# Fitting a minibinder to a small metal-binding protein

A protein surface that mixes exposed backbone, nonpolar side chains and charges of both signs is a demanding one to cover, because polar groups that give up water need new partners. That is the problem posed by this target, a small metal-binding protein from the Rhizobium/Agrobacterium group. The structures and binding effects described here may be plausible, but all are computed and none is measured.

Target sequence: MGRKFIDCREFPSEMKCTIAMSADSTDELVDVAVQHAVSVHGRQDTPEFRTEIRKAIHDLEAPRSVA

Starting binder, 85 residues: NRERRRRERRILIRYVRRIYKLMLKGALRMTVSVGLITVVISRRVDKKGRIYYEARIVDDEIGSDISIYSSDLKQLINALINYLQ

The predicted pose of the binder on its target:
Amino acid sequence: MGRKFIDCREFPSEMKCTIAMSADSTDELVDVAVQHAVSVHGRQDTPEFRTEIRKAIHDLEAPRSVA
Amino acid sequence: NRERRRRERRILIRYVRRIYKLMLKGALRMTVSVGLITVVISRRVDKKGRIYYEARIVDDEIGSDISIYSSDLKQLINALINYLQ
């Protein structure tokens, strides 16, 4: 529905990573975020890591707390 | 054609390196297109007045539209090049 957003600063890192990313598709955003982490942060592309990434994705238009 | 798309991405990377140099010299917005891929790199200001950079990559062949952001131009350019590789 709305735009999706992910921020590298929410992950542990030994470098000062200032990258954030957005897309309208969750699957596309996961792909680009994983590629970045593999290339820049030396992470491995695993199903477990992809789940971790998916949990960190934010909806920019839906800031409602779960009640 | 996979080989054609790889050549297009390599050409884009060369332009991105050139754009980086121009933005260091003060350019605020640069656009390059190769094939159906368009990259726009811009210096922007957030709602709190802080300067940041955006690279928007639109690939009309596959329907992709993603943005990469950073407060650090060098990190942005490196992330963009890694994405295009």

The binder's fourth strand, around positions 64 to 70, pairs with the target's strand through backbone hydrogen bonds to A20 and S22. Its second helix lies against target T18, I19, V32 and Q35. Each round changes the binder and compares the result with the incumbent, the best design so far.

## Round 1: I66->L and S70->N

Binder I66 rests against target A23 and E28, while S70 hydrogen-bonds to target T18. According to the prediction, these changes make the binder far worse at holding the target. No reliable bound arrangement emerges, so there are no new contacts to inspect. Both positions lie on the pairing strand, where side-chain shape may matter, but the blame cannot be divided.

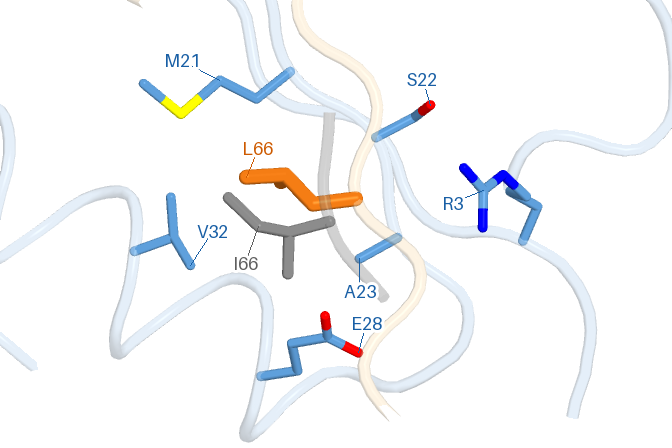
I66->L near target A23 and E28, with the old side chain gray, the new one orange and target residues blue. Dashes in these pictures mark polar contacts in a single prediction; some don't hold up in repeat predictions, and the text doesn't count them.

## Round 2: S70->L and L76->M

Binder S70 has its hydrogen bond to target T18, and helical L76 only grazes target I19. For this pair, the model expects binding to fall steeply, and the starting design remains the incumbent. Again the complex is too uncertain to read. Leucine lacks serine's hydroxyl and needs more room, which makes position 70, changed in both rounds so far, a suspect.

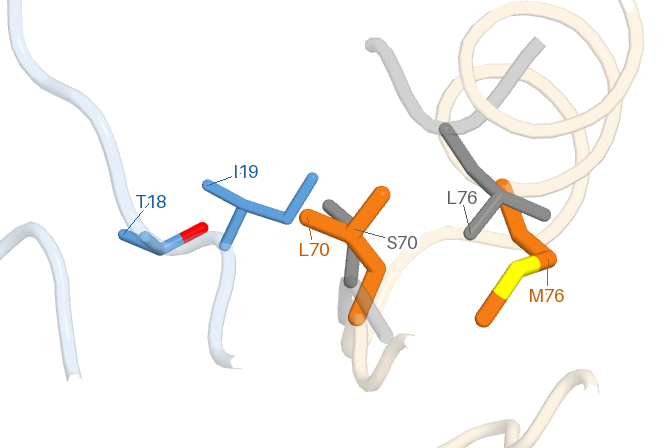
S70->L and L76->M beside target T18 and I19.

## Round 3: S71->D

Binder S71, in the loop after the strand, makes only slight contact with target T18. Introduce S71->D and what you get is a predicted improvement in binding. The aspartate forms a salt bridge with target R9. This likely explains the gain, since a nearly idle position now offers a negative charge to a positive neighbor. The variant becomes the incumbent.

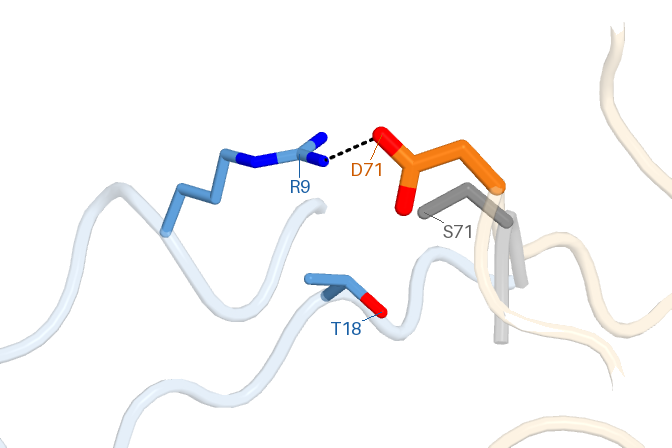
S71->D with target R9 and T18.

## Round 4: D65->R and L76->A

In the incumbent, binder D65 makes backbone hydrogen bonds to target R3 and E28 and a salt bridge with R3, but sits near the like-charged target D24. Binder L76 skims target I19. The variant is expected to keep roughly the incumbent's affinity, and is not adopted. Arginine pairs with D24 but approaches R3, apparently trading one attraction and one repulsion for another such pair. The bond to E28 is lost, and A76 stays marginal.

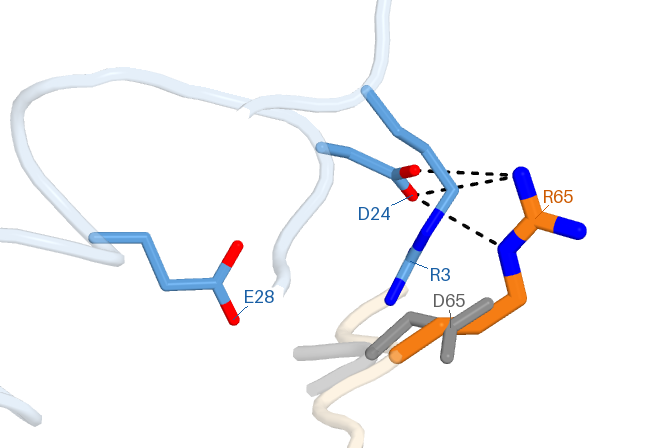
D65->R among target R3, D24 and E28.

## Round 5: S64->D and D65->E

Binder S64 hydrogen-bonds to target E28, and D65 bridges to target R3. On the matter of these two changes, predicted binding suffers, so neither is kept. D64 places a carboxylate against the carboxylate of E28, while E65 loses the salt bridge and remains near target D24. Repulsion with less compensating attraction is a reasonable reading, though either change could be responsible.

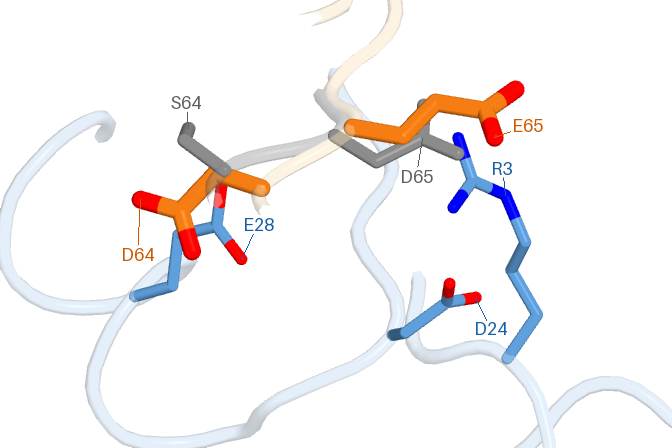
S64->D and D65->E near target R3, D24 and E28.

## Round 6: D65->Y and Y83->I

Binder D65 lies between the opposite charges of target R3 and D24. Y83, on the helix, contacts target V32 and makes a backbone hydrogen bond to target Q35. The prediction is that these changes make the binder better at holding the target, and both enter the incumbent.

Y65 lies against R3, giving up the salt bridge but also the repulsion from D24. I83 keeps the contacts of the old tyrosine with a smaller side chain, which may sit more comfortably beside V32. This round alone cannot say which matters.

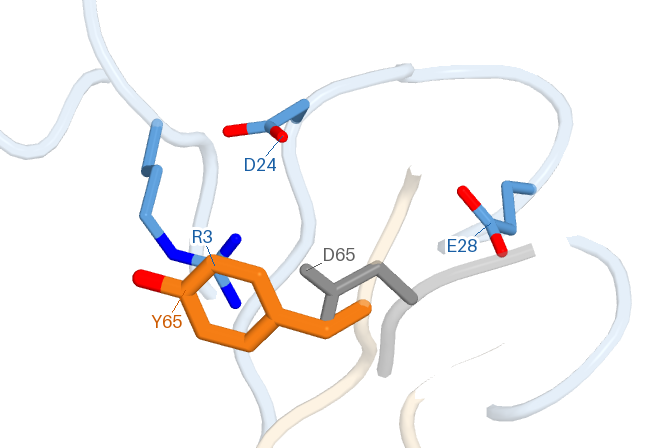
D65->Y with target R3, D24 and E28.

## Round 7: S67->T and Q75->P

Binder S67 hydrogen-bonds to target R3 and pairs its backbone with target S22. Q75 bonds to the backbone of target K16 and T18 and to the T18 side chain. Here the model expects binding to rise, and both changes are carried forward.

T67 keeps serine's bonds, whereas P75 gives up glutamine's and just brushes target I19. Elsewhere, binder Y69 reaches target F5 and D71 gains a backbone bond to T18, although a few other contacts disappear. Threonine favors strands and proline can suit the start of a helix, so either might steady the binding shape.

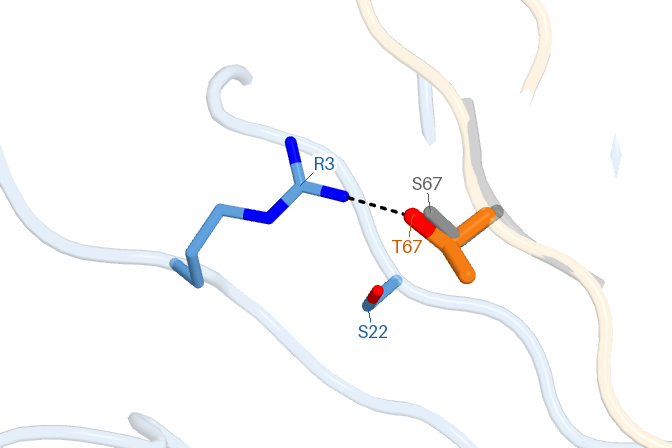
S67->T beside target R3 and S22.

## Round 8: S64->H

Binder S64 offers its small hydroxyl to target E28. Put histidine there and the result is a predicted decline in binding, so serine stays. H64 still hydrogen-bonds to E28 and adds some packing against it. The contacts do not explain the loss, though a ring may be more costly to accommodate here.

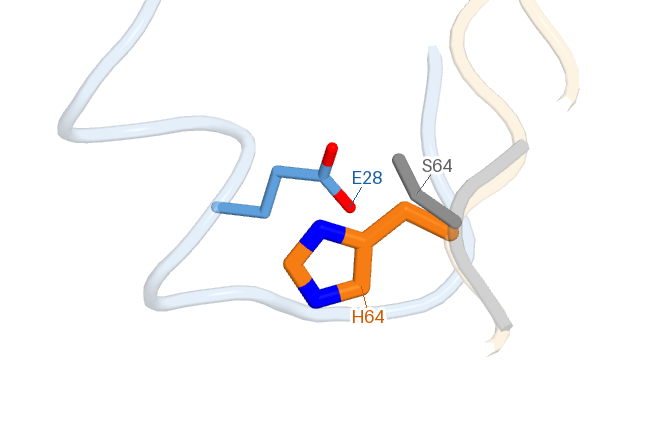
S64->H next to target E28.

## Round 9: S70->W and D71->W

Binder S70 bonds to target T18, while D71 both contacts T18 and bridges to target R9. The double tryptophan variant is predicted to lose much of its affinity and is discarded. The model cannot place it with confidence. Two large rings probably crowd this end of the strand, and the charge that pairs with R9 is gone as well.

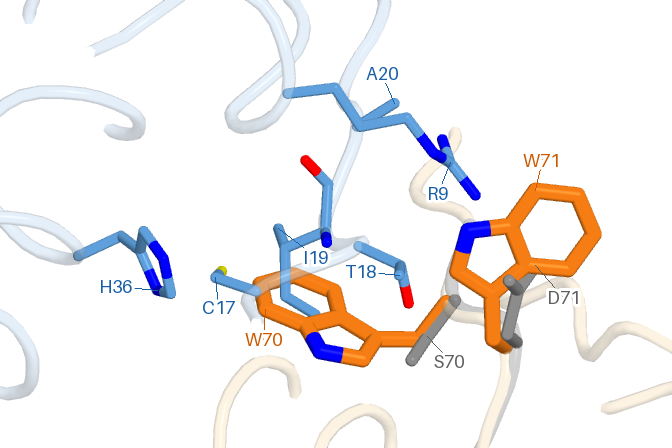
S70->W and D71->W, laid onto the earlier design's pose, near target R9, T18 and I19.

## Round 10: Y65->W and I66->D

Binder Y65 lies along target R3, and I66 rests against target E28. With these changes, computed binding suffers badly and the incumbent stands. No dependable complex is obtained. Aspartate would put a negative charge near E28 and is a poor strand former, but the larger ring at 65 may also contribute.

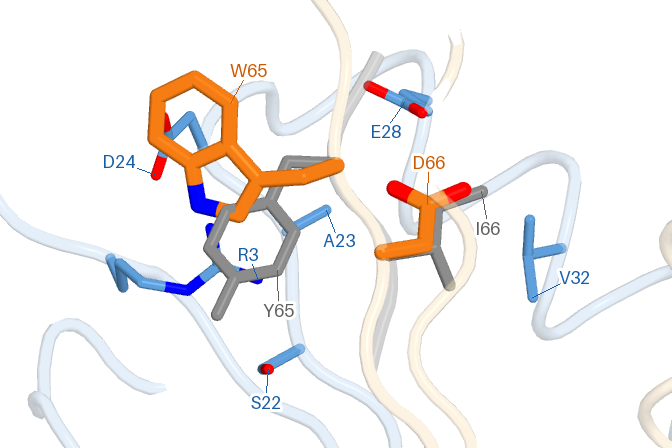
Y65->W and I66->D near target R3, D24 and E28.

## Round 11: D71->E and I83->S

Binder D71 engages target R9 and T18, and I83 leans on target V32. According to the prediction, the pair leaves the binder no better or worse at holding the target, and it is not kept. E71 preserves the salt bridge and the T18 contacts, suggesting that either acid will serve. S83 scarcely reaches V32 or target Q35, so close packing there looks dispensable.

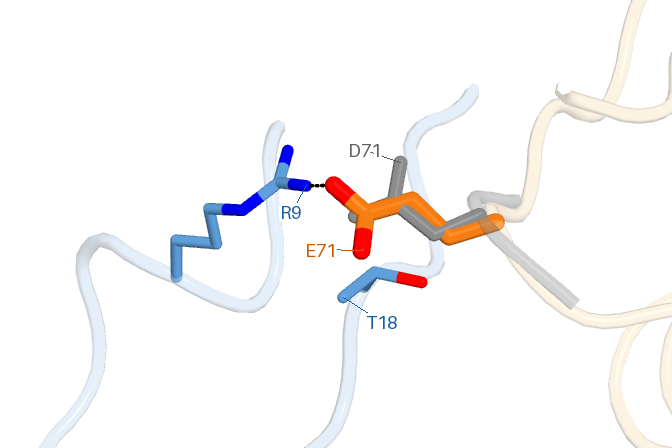
D71->E with target R9 and T18.

## Round 12: A79->R and I83->V

Binder A79 is in faint contact with target I19, and I83 meets target V32. For these changes, the model expects binding to fall sharply, and both are dropped. R79 reaches target I19, M21 and H36 and hydrogen-bonds to target Q35, H36 and S39. V83 loses V32, and binder I68 shifts from I19 to M21.

Since serine was tolerated at 83, arginine is the likelier cause. Wedging a long, charged side chain among partly nonpolar neighbors may cost more than its new bonds repay.

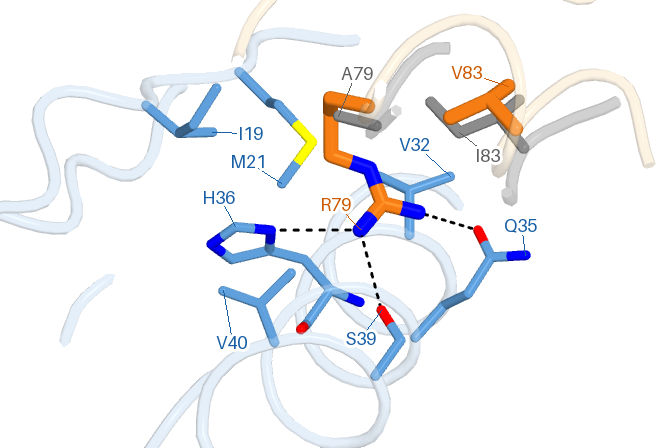
A79->R and I83->V near target I19, M21, V32, Q35, H36 and S39.

## Round 13: Y65->D

Binder Y65 contacts target R3 through both its backbone and its ring. Restore the original aspartate and what you get is no real shift in predicted binding, so tyrosine stays. The salt bridge to R3 returns, along with the repulsion from target D24. This hints that round 6 owed more to Y83->I, although the surrounding sequence has since changed.

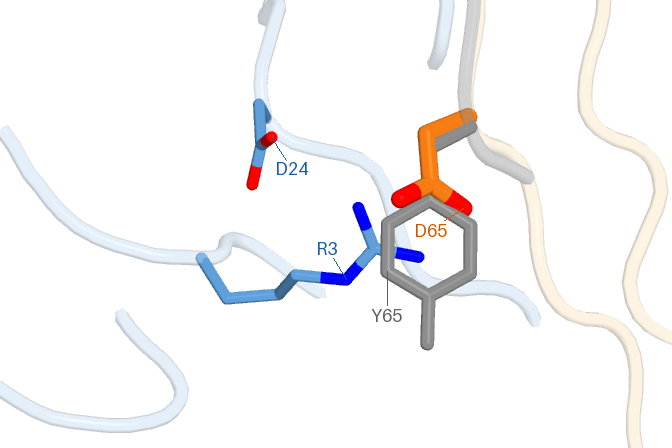
Y65->D between target R3 and D24.

## Round 14: T67->Y and I68->N

Binder T67 bonds to target R3 and S22, and I68 covers target I19. This variant is expected to lose a great deal of affinity and is set aside. Its placement on the target is unresolved. Asparagine removes a nonpolar partner for I19 and tyrosine adds bulk in the middle of the paired strand, and either could disturb the pairing.

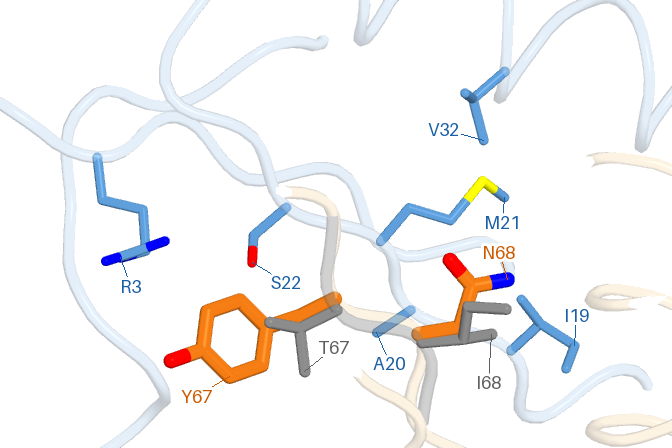
T67->Y and I68->N near target R3, I19 and S22.

## Round 15: Y69->R and L76->M

Binder Y69 lies against target F5 and A20 and pairs its backbone with A20, while L76 grazes target I19. Predicted binding is essentially unaffected, and the incumbent is retained. R69 loses the ring's packing and approaches the like-charged target R9, but keeps the backbone bond, which may be what counts here. M76 remains peripheral, and its tolerance points further toward S70->L in round 2.

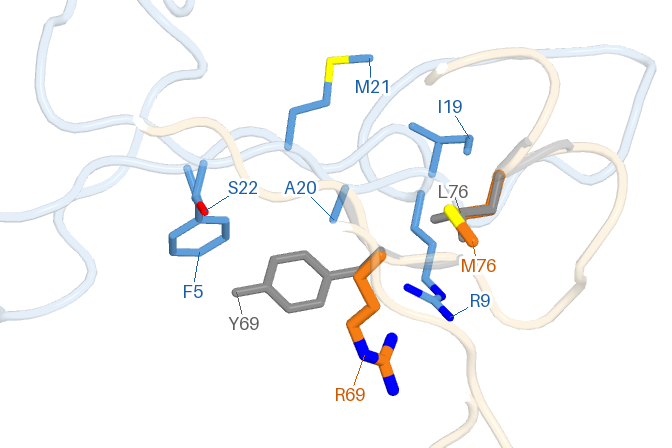
Y69->R and L76->M near target F5, R9, I19 and A20.

## Round 16: Y65->W and S70->N

Binder Y65 rests on target R3, and S70 bonds to target T18. The prediction makes this variant far worse at holding the target, so it is not adopted. W65 keeps tyrosine's contacts, and N70 keeps the T18 bond while adding a backbone bond and packing with target I19. However, binder I68 loses I19 and Y69 loses target F5. A larger residue at 70 may unsettle the strand, but tryptophan at 65 has also appeared only in steep predicted losses.

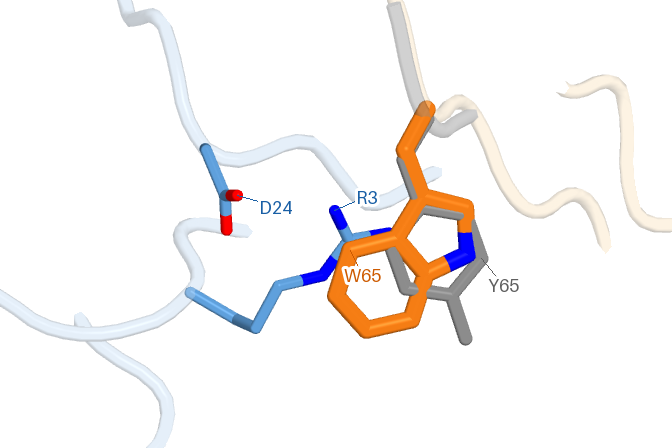
Y65->W beside target R3 and D24.

## Round 17: Y65->F and D72->E

Binder Y65 contacts target R3, and D72 in the loop lies at the fringe of target T18. For this pair, the model expects binding to hold, and the incumbent is unchanged. F65 reproduces tyrosine's contacts, so the hydroxyl seems unnecessary. E72 stays as peripheral as the aspartate.

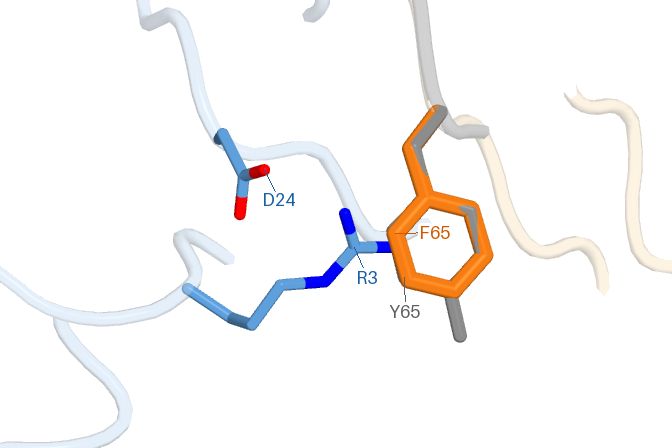
Y65->F beside target R3 and D24.

## Round 18: P75->K

Binder P75 sits lightly against target I19. Introduce lysine and the predicted result is a large decline in binding, so proline stays. K75 gains a hydrogen bond to the backbone of target K16, but binder D71 loses its backbone bond to target T18 and I68 moves off I19. Proline may help set the local geometry, and a positive charge near K16 could add to the cost.

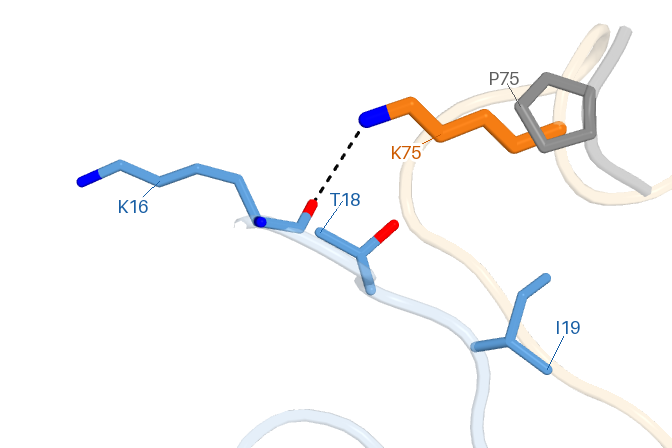
P75->K near target K16, T18 and I19.

## Round 19: T67->E and D71->T

Binder T67 bonds to target R3 and S22, and D71 holds target R9 and T18. The variant is predicted to lose affinity heavily and is not kept. E67 gains a salt bridge with R3 and another bond to S22, while T71 loses R9 and hardly reaches T18. Given round 3, the missing acid at 71 is a likely cause, though glutamate at 67 is not tested alone.

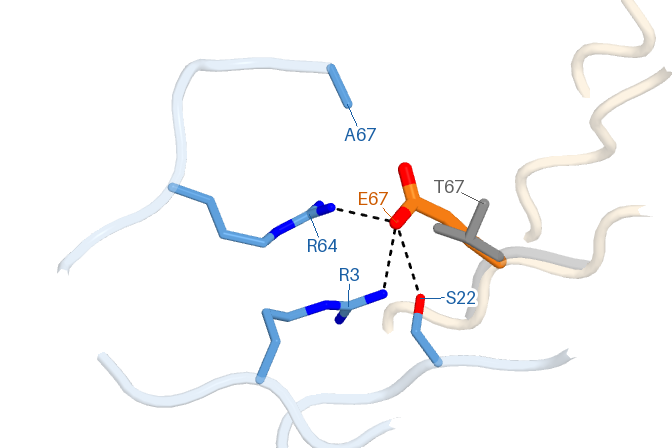
T67->E near target R3 and S22.

## What this target wants

The best design is the one from round 7, carrying D65->Y, S67->T, S71->D, Q75->P and Y83->I. It is predicted to bind far better than the start, with a confidently modelled interface.

Final sequence: NRERRRRERRILIRYVRRIYKLMLKGALRMTVSVGLITVVISRRVDKKGRIYYEARIVDDEIGSYITIYSDDLKPLINALINILQ

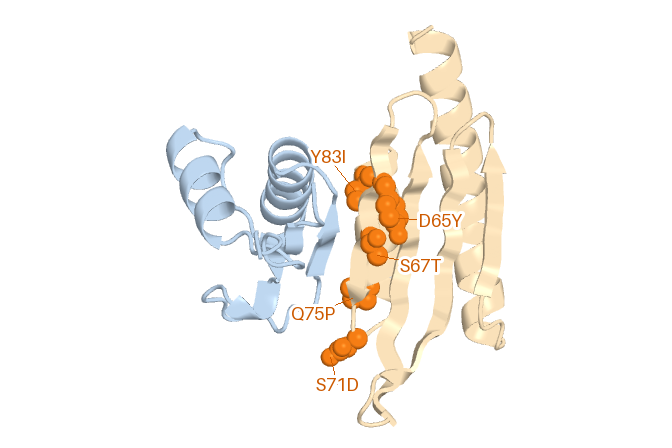
The final complex, with the target pale blue, the binder pale orange and side chains that differ from the start as orange spheres.

The predictions favor a binder strand paired with target A20 and S22, followed by an acid at 71 to meet target R9. Along the strand, they favor serine at 64 for target E28, isoleucine at 66 and 68 against target E28 and I19, threonine or serine at 67 for target R3, and serine at 70 for target T18. The evidence for 66, 67, 68 and 70 comes only from paired changes. On the helix, they favor proline at 75, alanine at 79 and a residue smaller than tyrosine, such as isoleucine, at 83 beside target V32. Positions 65, 69, 72 and 76 appear more forgiving.

The predictions argue against acids facing target E28, histidine at 64, larger side chains at 70, long positive ones at 75 or 79, and possibly tryptophan at 65. Extra contacts count for little by themselves, since several variants gain them and are still predicted to bind less well.